Q: The target is a DUF5329 domain-containing protein from Pseudomonadota, with this sequence: MKHTITALLLSAASALSLAASPVPAATQEIEHLIGHLKSSGCEFQRNGSWHDSNKAAEHLRSKYDYLLKKGWVATAEDFIARAGTQSSISQKPYLVRCSGKEAETSASWLQAELKRYRSRQ

The starting design is an 82-residue minibinder: GPTYEEMLAEMRRRLREIQRLRAGNREARAARGLDPNDAADRRMKRIIEELESLLRRFLASRDPEEQRRLYEDFKGLATYAL

Predicted complex (target, then binder):
């Protein structure tokens, strides 16, 4: 009986992996990130192939919709980590290249835009 | 929206792409002396099995609304994986 309270609390926490959804402020941030990517004119690498910003935005939108359906996104940080960072199948990071700049990870690029967006609020 | 044939062609194309990526990752890991049957590969195997299940159900369905729902579920999972 000495371990039942601790085990029960741990079991309850494990069994209560709650579905998440973004609050309005986080939704606005995520929508901004998708829109920013779409209008960027940059190219985005996924699984070894480069895509234009419209194609990349479609992909990112579809990942966001999937995360929403599964309840796997509550914050813009969740969105960047789970939709904008790497392919699940290849485990390769997504990359971005913009005219006149070296390629960087899409995660870094999105994180920088999130910080900029928040500083303007 | 897409016709039946367009939906089927897209599902088959995406499934082949995902299968090729998994096979390439397994080959690369084996070439490095690593176990190709790691936890990430087992997760990808489950994703491919679910995509195959959705495609089989799409092919077996005679209801256009169900076919469209299965196609959208397939697209969501395939995009999530890519």
């Amino acid at each position: 009986m000495k371990h039942t309270i601790t085990a029960l609390l741990l079991s309850a926490a494990s069994a209560l992996s709650l579905a998440a959804s973004p609050v309005p402020a986080a939704t606005q941030e995520i929508e901004h990130l998708i829109g920013h990517l779409k209008s960027s004119g940059c190219e985005f690498q996924r699984n070894g192939s480069w895509h234009d910003s419209n194609k990349a935005a479609e992909h990112l939108r579809s990942k966001y919709d999937y995360l929403l359906k599964k309840g796997w996104v509550a914050t813009a940080e969740d969105f960047i980590a789970r939709a904008g960072t790497q392919s699940s199948i290849s485990q390769k990071p997504y990359l971005v290249r913009c005219s006149g700049k070296e390629a960087e990870t899409s995660a870094s690029w999105l994180q920088a835009e999130l910080k900029r967006y928040r500083s303007r609020q | 929206g897409p016709t039946y044939e367009e939906m089927l062609a897209e599902m088959r194309r995406r499934l082949r792409e995902i299968q090729r990526l998994r096979a390439g990752n397994r080959e690369a890991r084996a070439a490095r002396g690593l176990d190709p049957n790691d936890a990430a590969d087992r997760r990808m195997k489950r994703i491919i099995e679910e995509l195959e299940s959705l495609l089989r159900r799409f092919l077996a369905s005679r209801d256009p609304e169900e076919q469209r729902r299965l196609y959208e579920d397939f697209k969501g999972l395939a995009t999530y994986a890519l």

How does it sit on the target?

A: Every structure and effect described here is computed, not measured. The binder has three helices. Its I18 and L21 in helix 1 and M44 in helix 2 gather around I89, in a target loop. In helix 3, binder L77 and Y80 lie against Y66, on a target helix. The backbone of the binder's last two residues, A81 and L82, hydrogen-bonds to target loops.

Q: What does I18→M do in the first round?

A: Predicted binding is about the same, so the start remains the parent, the design on which the next mutation is made. Methionine rests on target I89 as isoleucine does. Binder N25 loses its hydrogen bond to that residue's backbone, while binder R43 gains one to target Q91.

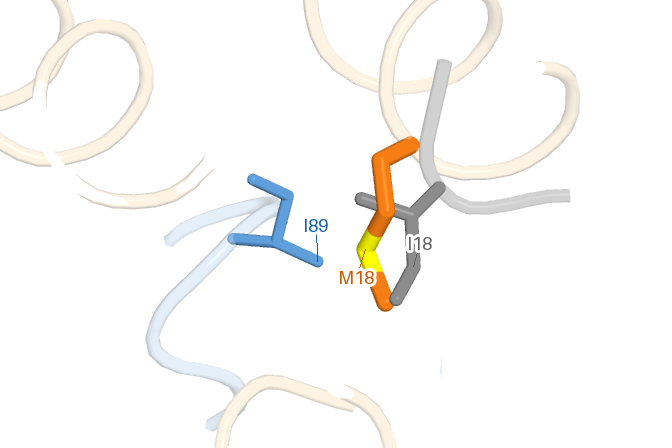
I18→M beside target I89, with the old side chain gray, the new one orange and the target's residues blue. Dashes in these pictures mark polar contacts in a single prediction; the text counts only contacts that most of the models share.

Q: How about L21→G/L77→K?

A: The modelled interface deteriorates, and the pair is dropped. L21 covers target N47 and I89, whereas glycine, with no side chain, only grazes I89. K77 stays against target Y66 and adds a hydrogen bond to it. Lost nonpolar packing at position 21 is a plausible cause, but neither mutation is tested alone.

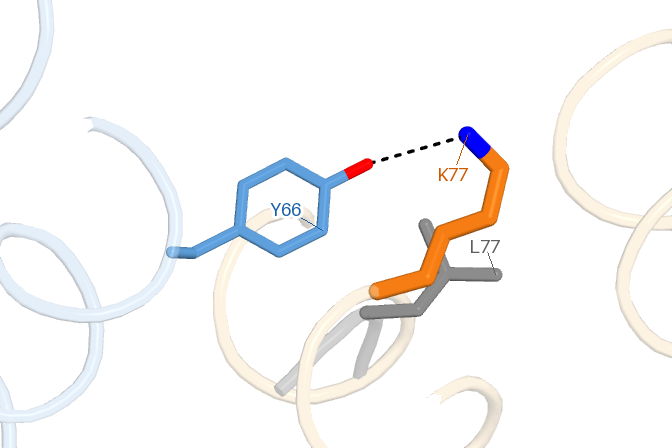
L77→K with target Y66.

Q: And L21→Q/Y80→M?

A: Predicted binding is weaker, so the parent stands. The polar Q21 keeps target I89 but loses N47. M80 retains the backbone hydrogen bond to target K63 and lies along K63, Y66 and L67, but lacks tyrosine's contact with W72. Binder L77 also comes away from target Y66. Either mutation could be responsible.

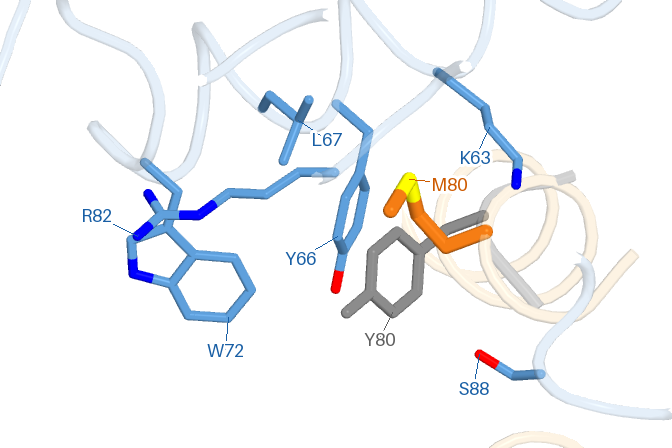
Y80→M among target K63, Y66, L67, W72, R82 and S88.

Q: What happens with D73→I, in helix 3?

A: The predicted effect is neutral, and aspartate stays. D73 forms a salt bridge with target K69, while isoleucine finds no lasting partner. That charge pair appears to contribute little, perhaps because water competes for both groups.

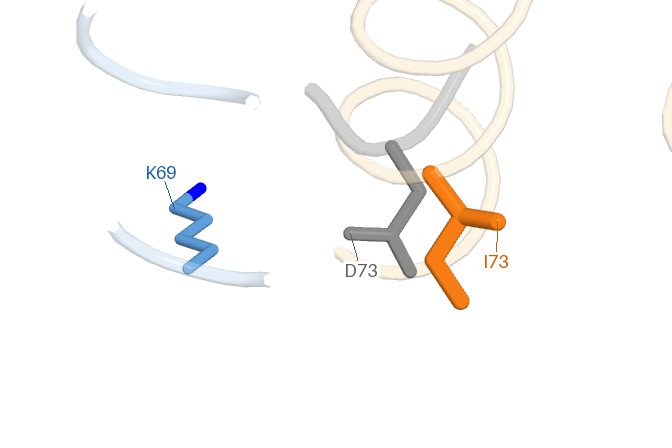
D73→I with target K69.

Q: What about T79→A, further along that helix?

A: This mutation is computed to be favorable and enters the parent. Threonine leans on target H59 and S62. Alanine keeps the S62 contact, and its backbone now hydrogen-bonds to H59. A smaller side chain may let the main chain approach more closely, and alanine generally suits a helix better than the beta-branched threonine.

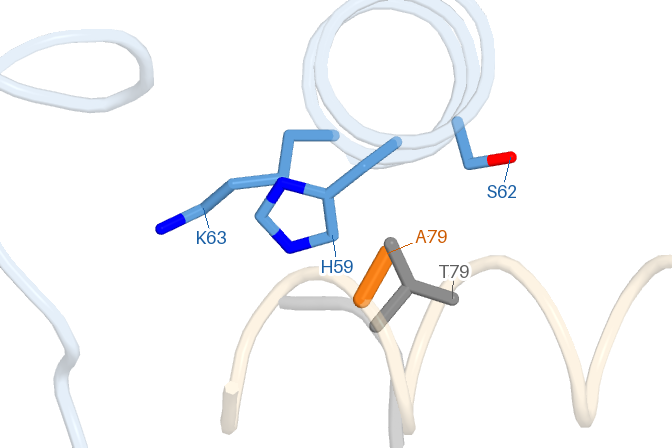
T79→A near target H59, S62 and K63.

Q: How does I18→L fare on that parent?

A: The modelled interface holds level, so I18 is retained. Leucine touches target I89 just as isoleucine and methionine do, suggesting that several nonpolar shapes fit here. Binder R14 also ends up near target R46, a like charge, with no evident net cost.

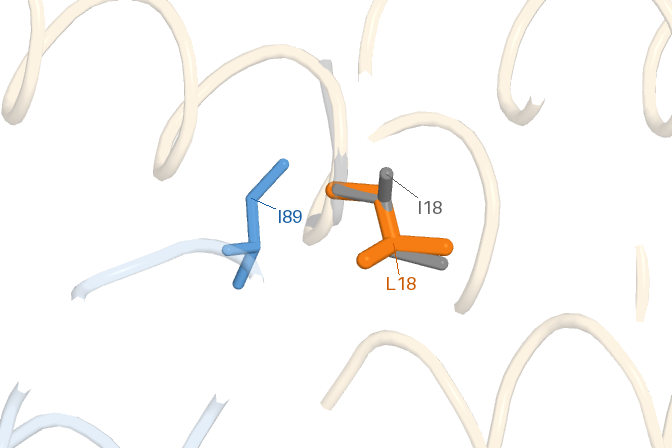
I18→L beside target I89.

Q: What does L21→K/Y80→K do?

A: Predicted binding is far weaker, and neither mutation is kept. In the parent, L21 contacts target N47 and I89, and Y80 contacts target Y66 and W72. The variant cannot be placed reliably on the target, so its contacts are unknown. Putting charges into two largely nonpolar patches is probably costly, especially with target K63 and K69 in the vicinity.

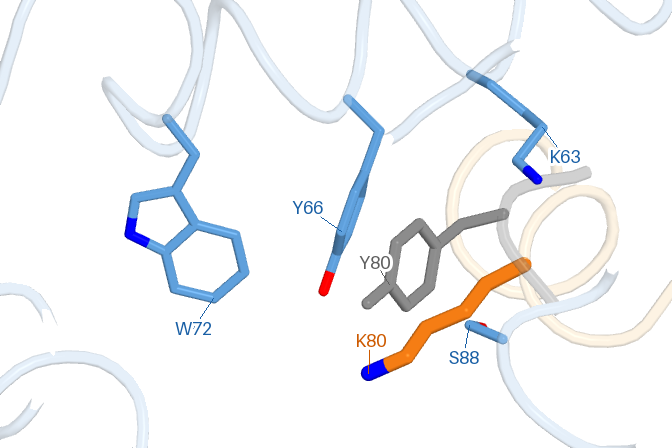
Y80→K with target K63, Y66, W72 and S88.

Q: And L82→V, at the binder's C-terminus?

A: There is essentially no predicted effect, and leucine remains. Both residues hydrogen-bond through their backbone to target N47, S87 and Y94. Main-chain atoms make these bonds, which would explain why a shorter side chain is tolerated.

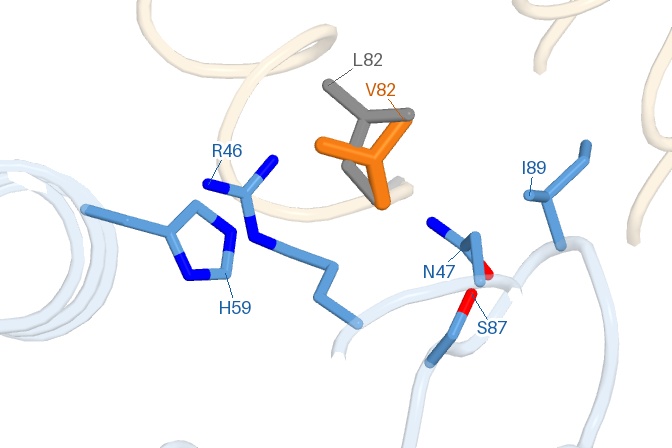
L82→V among target R46, N47, H59, S87 and I89.

Q: What comes of M44→L/D73→E/A79→T?

A: The modelled interface deteriorates sharply, leaving the parent in place. L44 keeps target I89 but loses S88. E73 gives up the salt bridge to target K69 and only skims Y66 and K70. T79 loses the backbone hydrogen bond to target H59 and hardly reaches that helix. Undoing the favorable alanine probably accounts for part of the loss, though this round cannot apportion it.

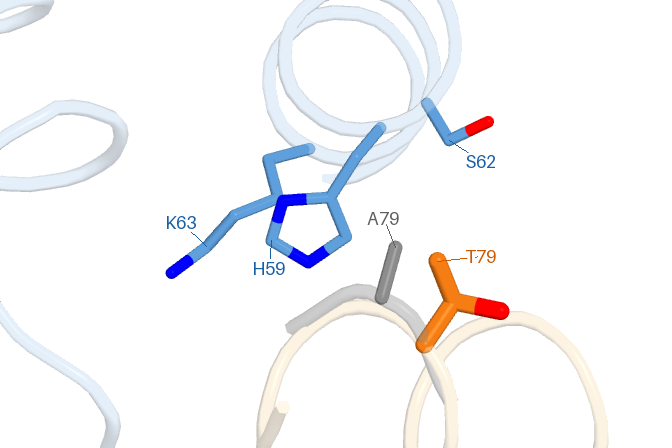
A79→T near target H59, S62 and K63.

Q: How does N37→G/A40→I turn out?

A: The predicted effect is positive, and both mutations carry forward. Position 37, in the loop before helix 2, has no consistent target contact as either residue. In helix 2, I40 reaches target Q91, which alanine does not. The added contact might help, or glycine might ease the loop's turn; the two are not separated.

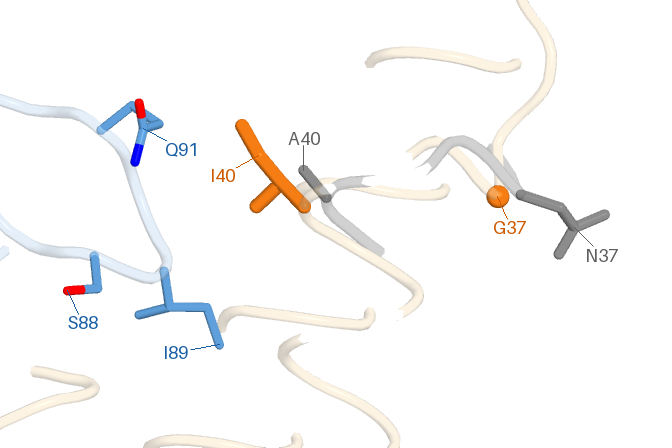
N37→G/A40→I with target S88, I89 and Q91.

Q: What if that is followed by I40→Q?

A: Predicted binding hardly moves, so the parent keeps I40. Glutamine also lies against target Q91 and adds a hydrogen bond to the backbone of target S88. Such a bond may only repay the cost of taking a polar group out of water.

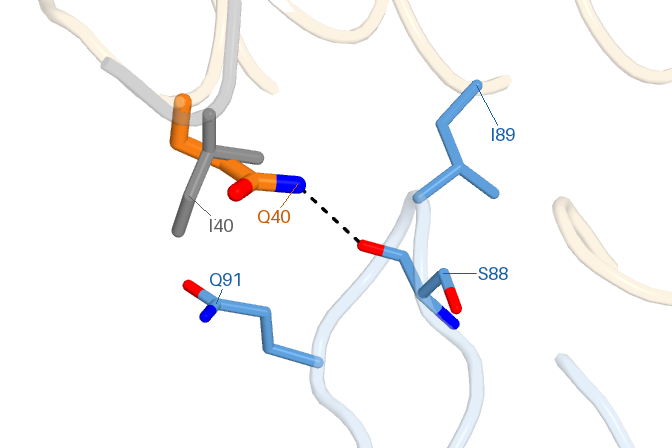
I40→Q with target S88, I89 and Q91.

Q: What is the effect of L77→Y, in helix 3?

A: It is computed to be unfavorable, and leucine stays. Either side chain meets target Y66, but contacts shift elsewhere. Binder L21 loses its packing on target I89, binder N25 its hydrogen bond to that residue, and binder M44 its contact with target S88. Gains such as binder I47 reaching I89 apparently do not compensate. The larger ring may nudge the binder out of its fit around the loop.

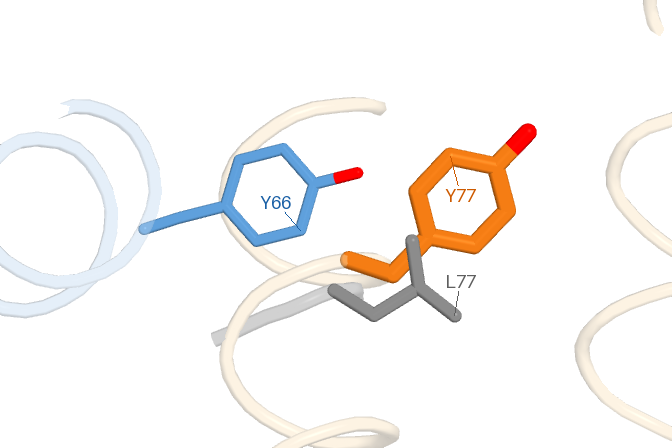
L77→Y beside target Y66.

Q: And R22→Y, in helix 1?

A: Predicted binding is stronger, making this the new parent. Arginine only brushes target I89, whereas tyrosine settles against it, and an aromatic face plausibly suits that nonpolar side chain better than a charged group. Binder L21 and N25 also gain contact with target S90, and N25 hydrogen-bonds to target Q91. A few contacts fade, including that of binder I40 with Q91.

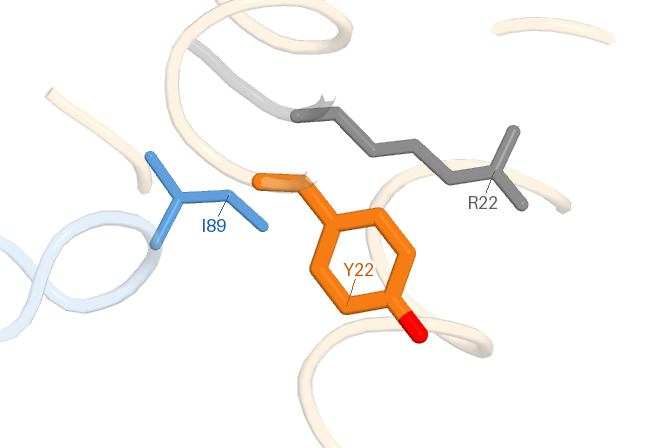
R22→Y beside target I89.

Q: What about R14→L/I40→A/D41→A?

A: The modelled interface improves, and all three mutations join the parent. Position 14 in helix 1 and position 41 in helix 2 have no stable target contact before or after, and position 40 is marginal to target Q91 either way. Elsewhere, binder N25 gains a hydrogen bond to the backbone of target S90, and binder I47 meets target I89. The mutated residues' own contacts do not explain the gain, which may be indirect.

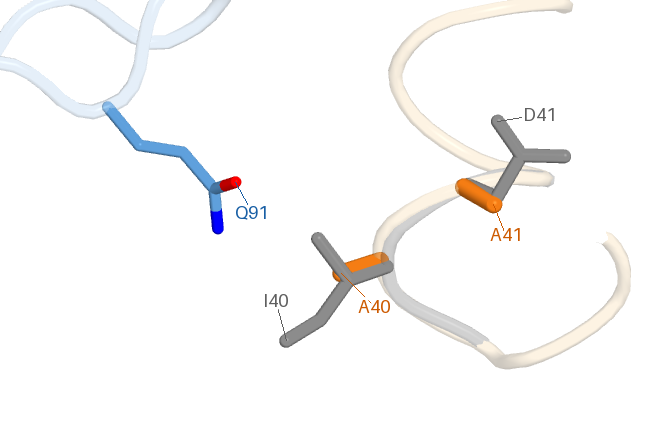
I40→A/D41→A near target Q91.

Q: How does I48→L, in helix 2, compare?

A: It is computed to be neutral and is not adopted. Isoleucine touches target I89, and leucine loses that contact. With so many other binder side chains around I89, this one may be dispensable.

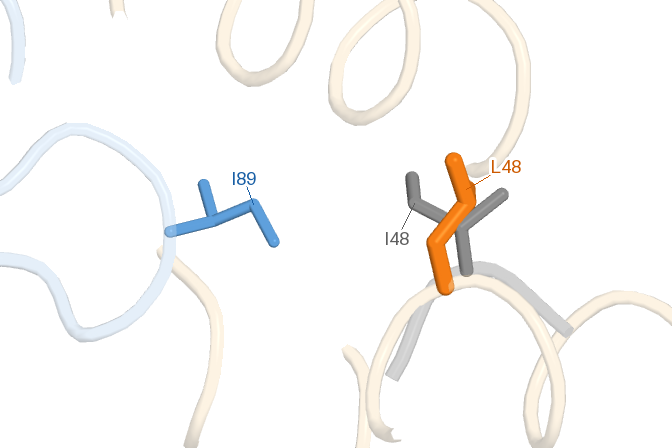
I48→L with target I89.

Q: What does R29→I do in helix 1?

A: The predicted effect is negative, so arginine is kept. Both side chains scarcely reach target Q91, so direct contact explains little. However, target I89 loses its backbone hydrogen bond with binder N25 and its packing with binder I47, suggesting a looser hold on the loop.

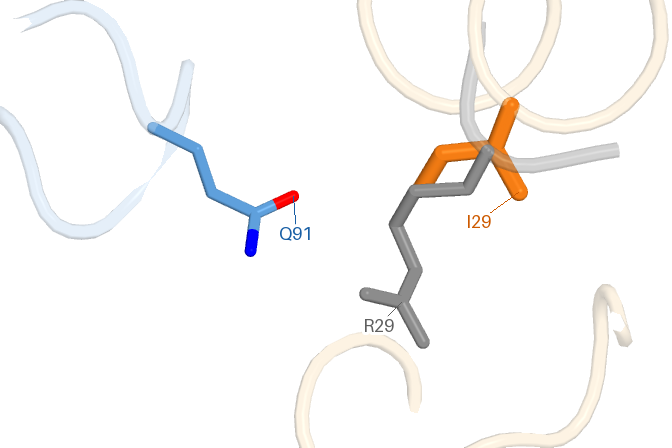
R29→I near target Q91.

Q: Which design ranks highest overall?

A: The one carrying R14→L/R22→Y/N37→G/D41→A/T79→A, with position 40 back at its starting alanine. Its predicted binding is far stronger than the start's, and its interface is modelled with confidence. Its sequence is: GPTYEEMLAEMRRLLREIQRLYAGNREARAARGLDPGDAAARRMKRIIEELESLLRRFLASRDPEEQRRLYEDFKGLAAYAL

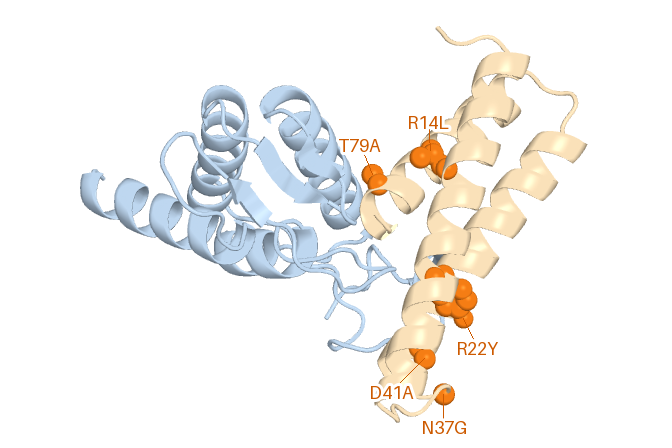
The whole final complex, with the target pale blue, the binder pale orange and the side chains that differ from the start as orange spheres.

Q: What does this target want from a binder?

A: The predictions favor a largely nonpolar cradle for target I89, built from binder I18, L21, Y22, M44, I47 and I48, with N25 hydrogen-bonding along the same loop. Tyrosine is preferred to arginine at position 22, while positions 18 and 48 accept similar nonpolar residues.

Along the target helix, they favor a small alanine at binder position 79, facing target H59 and S62. They also favor keeping binder L77 against target Y66 and the aromatic Y80 against target Y66, L67 and W72, although Y80 is only ever changed together with L21. The backbone of binder A81 and L82 supplies hydrogen bonds to the target loops, while the salt bridge from binder D73 seems optional.

The models disfavor tyrosine at binder position 77, threonine at 79 and isoleucine at 29, along with the combinations that replace L21 with glycine or a polar residue, above all lysines at both 21 and 80.